# Editing a nanobody against bovine FKBP2

The target was the FKBP-type domain of FKBP2 from Bos taurus, a peptidyl-prolyl isomerase that interconverts the cis and trans forms of peptide bonds preceding proline. The site was a pocket of aromatic and aliphatic side chains, bordered by loops.

Target sequence: GDVLHMHYTGKLEDGTEFDSSLPQNQPFVFSLGTGQVIKGWDQGLLGMCEGEKRKLVIPSELGYGERGAPPKIPGGATLVFEVELLKIE

Starting nanobody (VHH): EVQLVESGGGLVQAGGSLRLSCAASGFNFGRSIMYWYRQAPGKQRVVVASIDSDGSTDYSNSVKGRFTISRDNAKNTVYLQMNSLKPEDTAVYYCARFQLPQPPDYAHWGQGTQVTVSS

This is the structural model for those sequences.
Amino acid sequence: GDVLHMHYTGKLEDGTEFDSSLPQNQPFVFSLGTGQVIKGWDQGLLGMCEGEKRKLVIPSELGYGERGAPPKIPGGATLVFEVELLKIE
Amino acid sequence: EVQLVESGGGLVQAGGSLRLSCAASGFNFGRSIMYWYRQAPGKQRVVVASIDSDGSTDYSNSVKGRFTISRDNAKNTVYLQMNSLKPEDTAVYYCARFQLPQPPDYAHWGQGTQVTVSS
């Protein structure tokens, strides 16, 4: 339920970057554990401390599943996120 | 507040064309992936086309070669040009936005615009 301010960079397993908050220096802000993000984030970000960096490897069933999120994320894709927790509110 | 307003639907004969528009406000449109979905009677909403901020597009197999998604970032508007329309294209068409760490069911939706293709 905590509100997290996160920078992230998301890549496919082959290293292809599909998204990042860093180019505009605009953190993504969301409520953890409430379904505002994919399940891999809700589960993988538990217990993070402010200032912590973490690498998440998210299988497709905890990400976007067999449908994916075209055009950037194909169906069945495993997602790799590098995240940094900036602030907990 | 995020707002998405679709327009341009109507009744058209098979083989005809329509251009749908979706006016967007309340978010960083230029950084967003924008989608067109459709929902035929008694069916679930399905993706038709998508366009990323860099102009990358994707289409469902049922509309490839007939539909073209485009965007005008100066007007915060996404379009769907629908050519060679078929009765099977009859549906309510929805514009949608979501940000990639969000799941698809958390997307913001417009009210939809009806497209009816007569045989």

Residues are numbered sequentially along each chain, not by an antibody scheme. The target's strands supplied Y8, F18, D19, F28 and F81 to the site, and its helices supplied W41 and Y64. The surrounding loops carried Q24, Q26, G35 to I38, and R67 to I73.

Every structure and outcome described here was computed, and none was measured. A script chose the edits and applied each to the running best. At first that was the starting nanobody, which could not be placed on the target with confidence.

## D52S

The edit D52S, in the binder's CDR2, was computed to be favorable. The mutant took up a defined pose, with S52 resting against the target's P71 and K72. A small, neutral serine may fit beside this loop more easily than an aspartate, which is costly to strip of water. With no reliable earlier pose to compare, that explanation is tentative. The mutant became the running best.

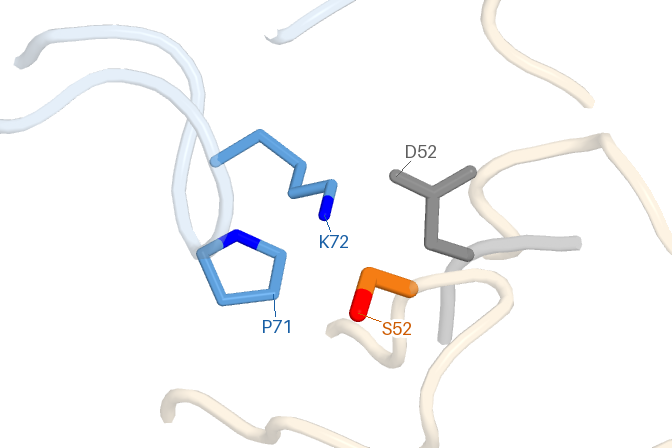
D52S beside target P71 and K72, with the old side chain in gray, the new one in orange and target residues in blue. Only one of the repeated predictions is pictured each time, with dashes for its possible hydrogen bonds; only those that persist from model to model count as bonds in the text.

## Y106Q

Predicted binding was about the same after Y106Q, in CDR3. The tyrosine had only grazed the target's Q36. Glutamine lay more fully against it, but the binder's P103 lost its own contact with Q36, so the gain and the loss may have cancelled. The running best kept Y106.

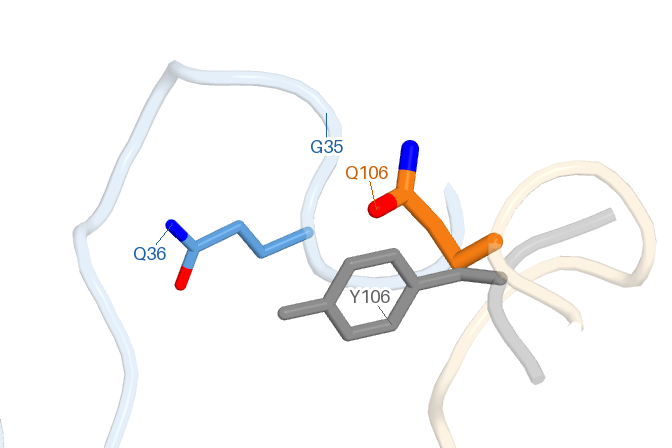
Y106Q with target G35 and Q36.

## R31T

With R31T in CDR1, predicted affinity fell. The arginine had formed a salt bridge with the target's D19, hydrogen bonded to the backbone of S20 and leaned on Q24. The threonine mutant had no dependable pose. Threonine is short and uncharged, so the edit probably removed a polar anchor that helped orient the nanobody. R31 stayed.

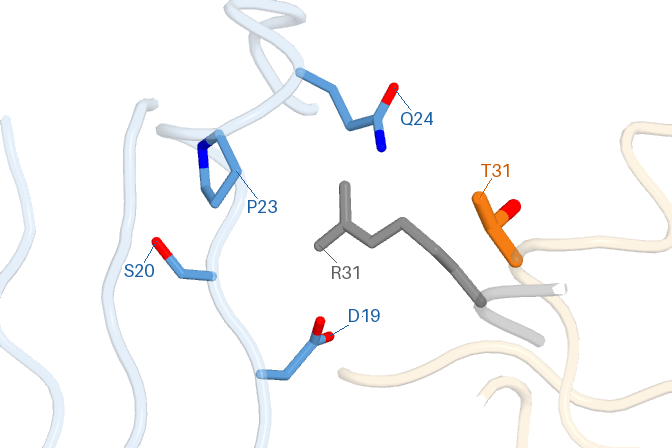
R31T with target D19, S20, P23 and Q24.

## P101W

The CDR3 mutant P101W ranked lower than the running best. The proline had nestled among the target's Y8, F28, W41 and F81, while its backbone hydrogen bonded to Y64 and to the backbone of I38. With tryptophan there, the nanobody could no longer be positioned reliably.

A compact proline ring is a natural match for this aromatic pocket. Tryptophan was probably too large, and it would also have released proline's restraint on the loop backbone. The edit was dropped.

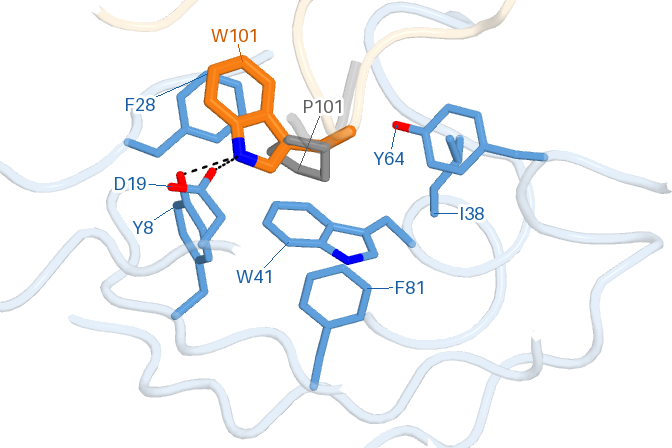
P101W among target Y8, F28, I38, W41, Y64 and F81.

## P104W

Further along CDR3, P104W made predicted binding far stronger. The proline had touched the target's Y64. Tryptophan instead lay against R67 and A69 and hydrogen bonded to the backbone of G68. Elsewhere, the binder's Y106 gained a contact with target G35.

Tryptophan combines a broad, flat face with a hydrogen bond donor. That pairing probably suited a loop offering an arginine to lie along and backbone groups to bond with. W104 was carried forward alongside S52.

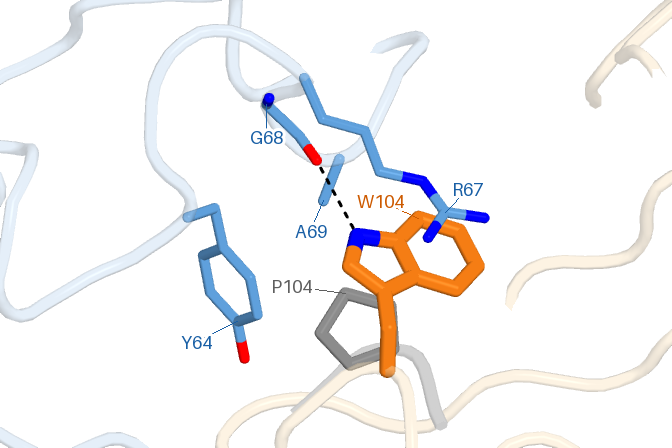
P104W with target Y64, R67, G68 and A69.

## P103S

Computed binding probably went down with P103S, also in CDR3. The proline had sat against the target's Q36 and V37. Serine still touched V37, hydrogen bonded to the backbone of G35 and made a backbone-to-backbone hydrogen bond with Q36. The binder's D58 also reached target P70, and its W104 reached target Y64.

These added contacts do not explain the likely decline. One possibility is that losing proline's rigidity cost more than the hydrogen bonds returned. The running best was left as it was.

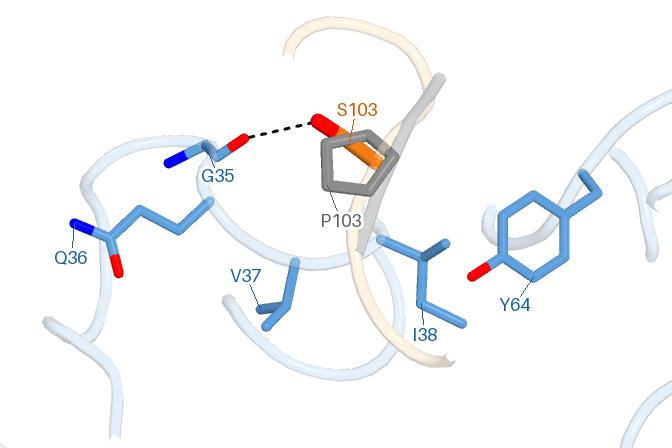
P103S with target G35, Q36, V37, I38 and Y64.

## L100M

L100M, in CDR3, was computed to be unfavorable. Leucine had fitted against the target's F18, D19, Y64 and I73, with its backbone hydrogen bonded to Y8. Methionine kept all those partners, although the binder's Y35 lost touch with target P70.

The contacts at the edited position therefore give no explanation. Branched leucine may have matched this mostly hydrophobic space better than the more flexible methionine. L100 was retained.

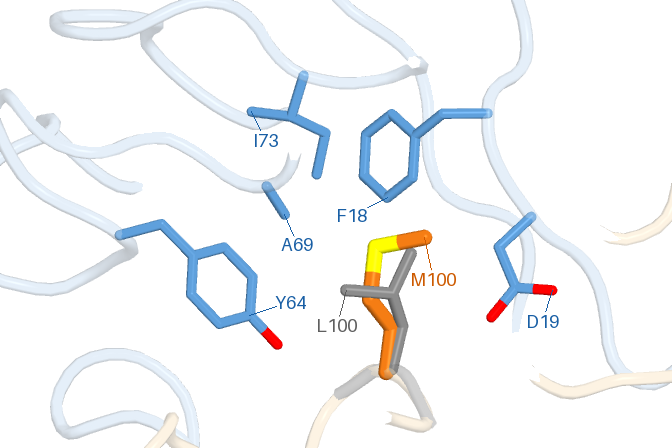
L100M with target F18, D19, Y64, A69 and I73.

## S56D/Q102Y/P103S

The mutant S56D/Q102Y/P103S combined one CDR2 edit with two in CDR3, and predicted affinity rose. The binder's S56 had only brushed the target's P71 and K72, whereas D56 rested on P71 and formed a salt bridge with K72. Binder Y102 kept the glutamine's contact with target F28 and its backbone hydrogen bond to Y64, and added a contact with Q36.

S103 exchanged the proline's packing for hydrogen bonds to the target backbone at G35 and Q36. Elsewhere, binder W104 gained contact with target Y64, and binder Y106 moved off target G35.

The new charge pair and the larger aromatic surface are both plausible contributors, but no single edit can take the credit. P103S alone had probably been unfavorable, so it may have been merely tolerated here. All three edits entered the running best.

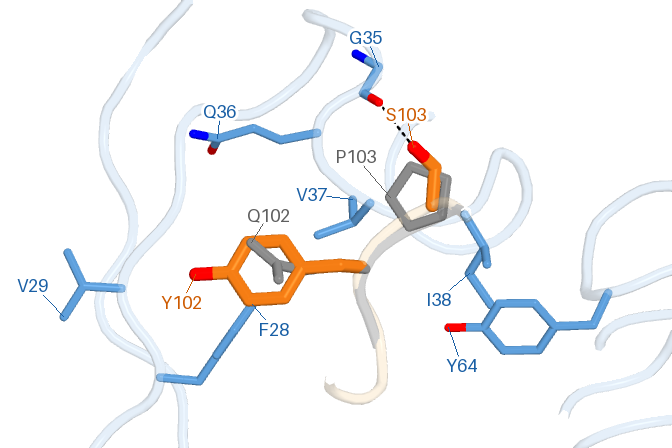
Q102Y and P103S with target F28, G35, Q36, V37 and Y64.

## A107I

A107I, near the end of CDR3, ranked higher than the running best. Neither alanine nor isoleucine made steady contact with the target, though a hydrogen bond appeared between the binder's N28 and the target's Q24. The local contacts leave the gain unexplained. The larger, branched side chain might have supported the shape of CDR3 from within the nanobody. I107 was carried forward.

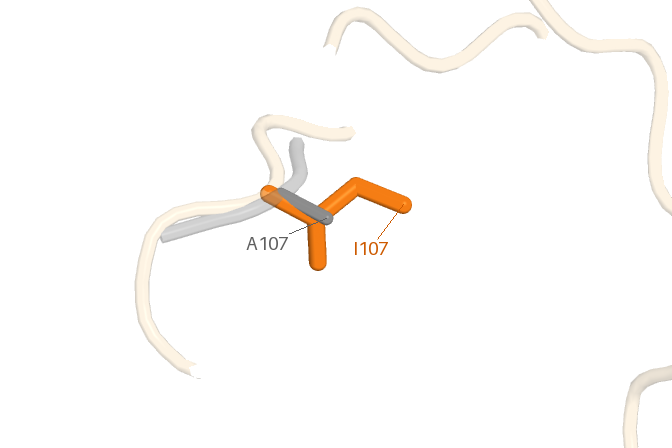
A107I, with no target residue near enough to be drawn.

## Y102F

Removing a hydroxyl from CDR3 with Y102F left computed binding essentially unchanged. Like tyrosine, phenylalanine lay against the target's F28 and Q36 and hydrogen bonded through its backbone to Y64, which suggests the hydroxyl added little.

Binder D58 gained contact with target P70. The hydrogen bond from binder N28 to target Q24 disappeared without an evident cost, making it a doubtful explanation for the effect of A107I. The running best kept Y102.

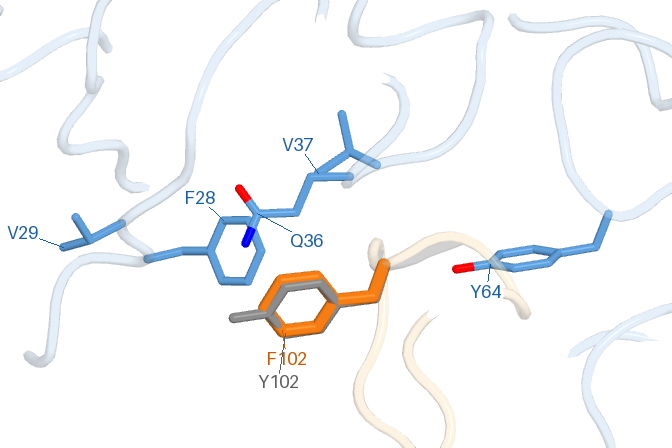
Y102F with target F28, V29, Q36, V37 and Y64.

## W104L

Predicted binding was weaker with the CDR3 edit W104L. Tryptophan had spanned the target's Y64, R67 and A69 and bonded to the backbone of G68, while leucine reached only Y64. Hydrogen bonds from the binder's N28, framework Y37 and S103 to the target's Q24, R67 and G35, respectively, also went.

New contacts from binder D58 and Y106 to target P70 and G35 did not make up the difference. Hydrophobicity alone seemed insufficient at this position, since leucine lacks both the reach and the donor of tryptophan. W104 stayed.

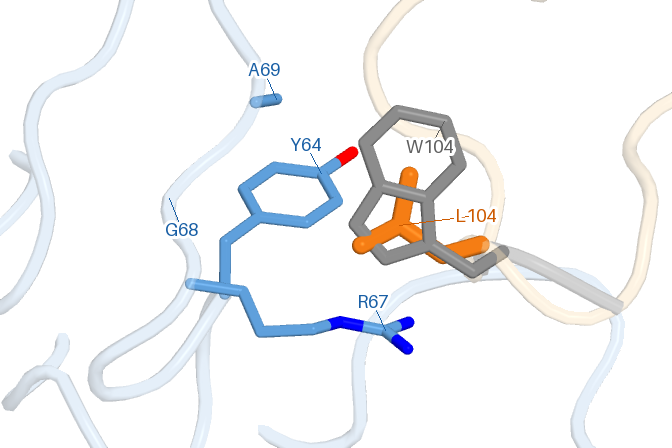
W104L with target Y64, R67, G68 and A69.

## L100F

When L100F put an aromatic ring into CDR3, computed binding went down. Phenylalanine kept all of leucine's partners and also touched the target's A69 and K72. Binder D58 gained contact with target P70, but binder N28 and R31 both lost their hold on target Q24.

The bulkier ring may have shifted the nanobody at the expense of CDR1. Taken with L100M, the result suggests that leucine's shape mattered more than the extent of contact. The edit was not kept.

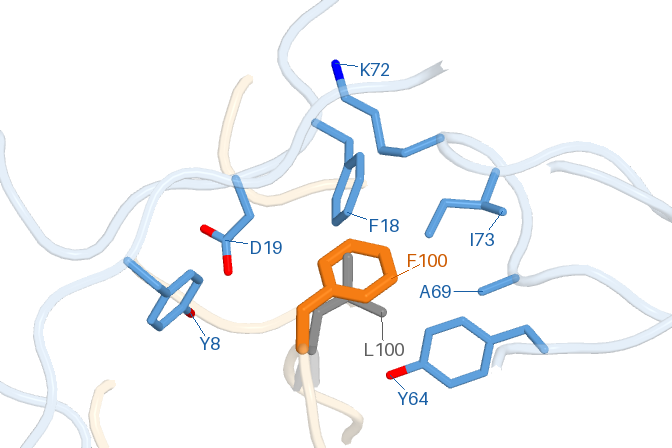
L100F with target Y8, F18, D19, Y64, A69, K72 and I73.

## W104E

W104E introduced a negative charge into CDR3, and predicted affinity fell. Glutamate formed a salt bridge with the target's R67 but gave up tryptophan's packing across Y64, R67 and A69 and its bond to the G68 backbone. The hydrogen bonds from binder Y37 to target R67 and from binder S103 to target G35 were lost too.

A charge pair at the pocket's edge apparently could not replace a broad ring, consistent with proline and leucine also ranking below tryptophan here. The running best again kept W104.

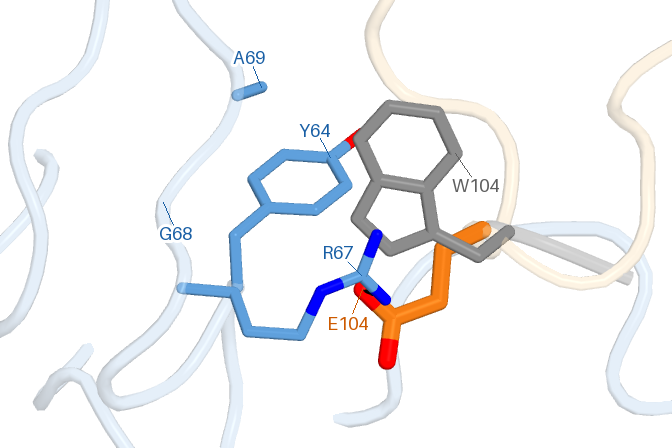
W104E with target Y64, R67, G68 and A69.

## S103W

The CDR3 mutant S103W ranked about level with the running best. Tryptophan kept the backbone hydrogen bond with the target's Q36, lost serine's bond to G35, and spread over V37, I38 and Y64. Binder D58 also met target P70.

In exchange, binder Y37 and W104 both lost contact with target R67, and binder P101 no longer touched target F81. The new packing may have been offset by this disturbance to its neighbors. S103 remained.

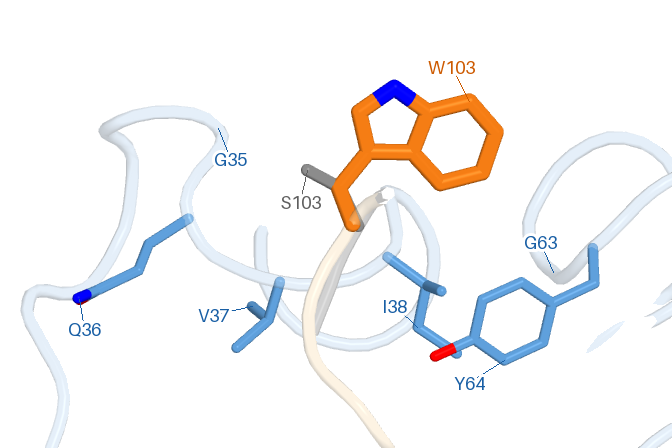
S103W with target G35, Q36, V37, I38, G63 and Y64.

## D52S/S56D/Q102Y/P103S/P104W/A107I

The overall best was the design reached with A107I, which carried D52S/S56D/Q102Y/P103S/P104W/A107I. It ranked far higher than the starting nanobody, and its interface was predicted with confidence.

Final sequence: EVQLVESGGGLVQAGGSLRLSCAASGFNFGRSIMYWYRQAPGKQRVVVASISSDGDTDYSNSVKGRFTISRDNAKNTVYLQMNSLKPEDTAVYYCARFQLPYSWDYIHWGQGTQVTVSS

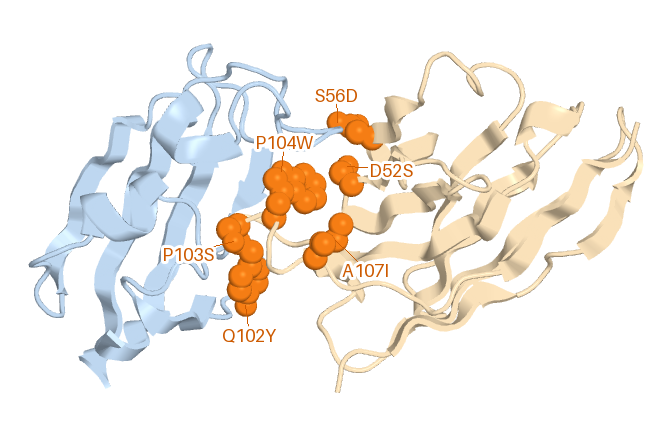
The whole final complex, with the target in pale blue, the binder in pale orange and side chains that differ from the start as orange spheres.

## What this target wants from a binder

The predictions favor a loop that places leucine and proline in the aromatic pocket. Binder P101 sat among the target's Y8, F28, W41 and F81, with L100 against F18, Y64 and I73, and backbone hydrogen bonds held both. At binder position 104 they favor tryptophan, whose ring covered the target's R67 to A69 loop and bonded to its backbone.

Around that core, the favored design paired opposite charges. Binder R31 met target D19, while binder D54 and D56 met target K72, although neither of those aspartates was tested alone. Nearby, position 52 did better with a small, neutral serine than with aspartate.

Other binder positions were more permissive. Tyrosine and phenylalanine ranked alike at 102, as did serine and tryptophan at 103 and tyrosine and glutamine at 106. Isoleucine was favored over alanine at 107 despite making no steady target contact.

The predictions argue against crowding position 101 with tryptophan, replacing L100 with a more flexible or bulkier side chain, trading R31 for a short neutral residue, or reducing W104 to leucine or glutamate. Added contacts alone were a poor guide to predicted affinity, so each edit is best judged together with what it displaces elsewhere.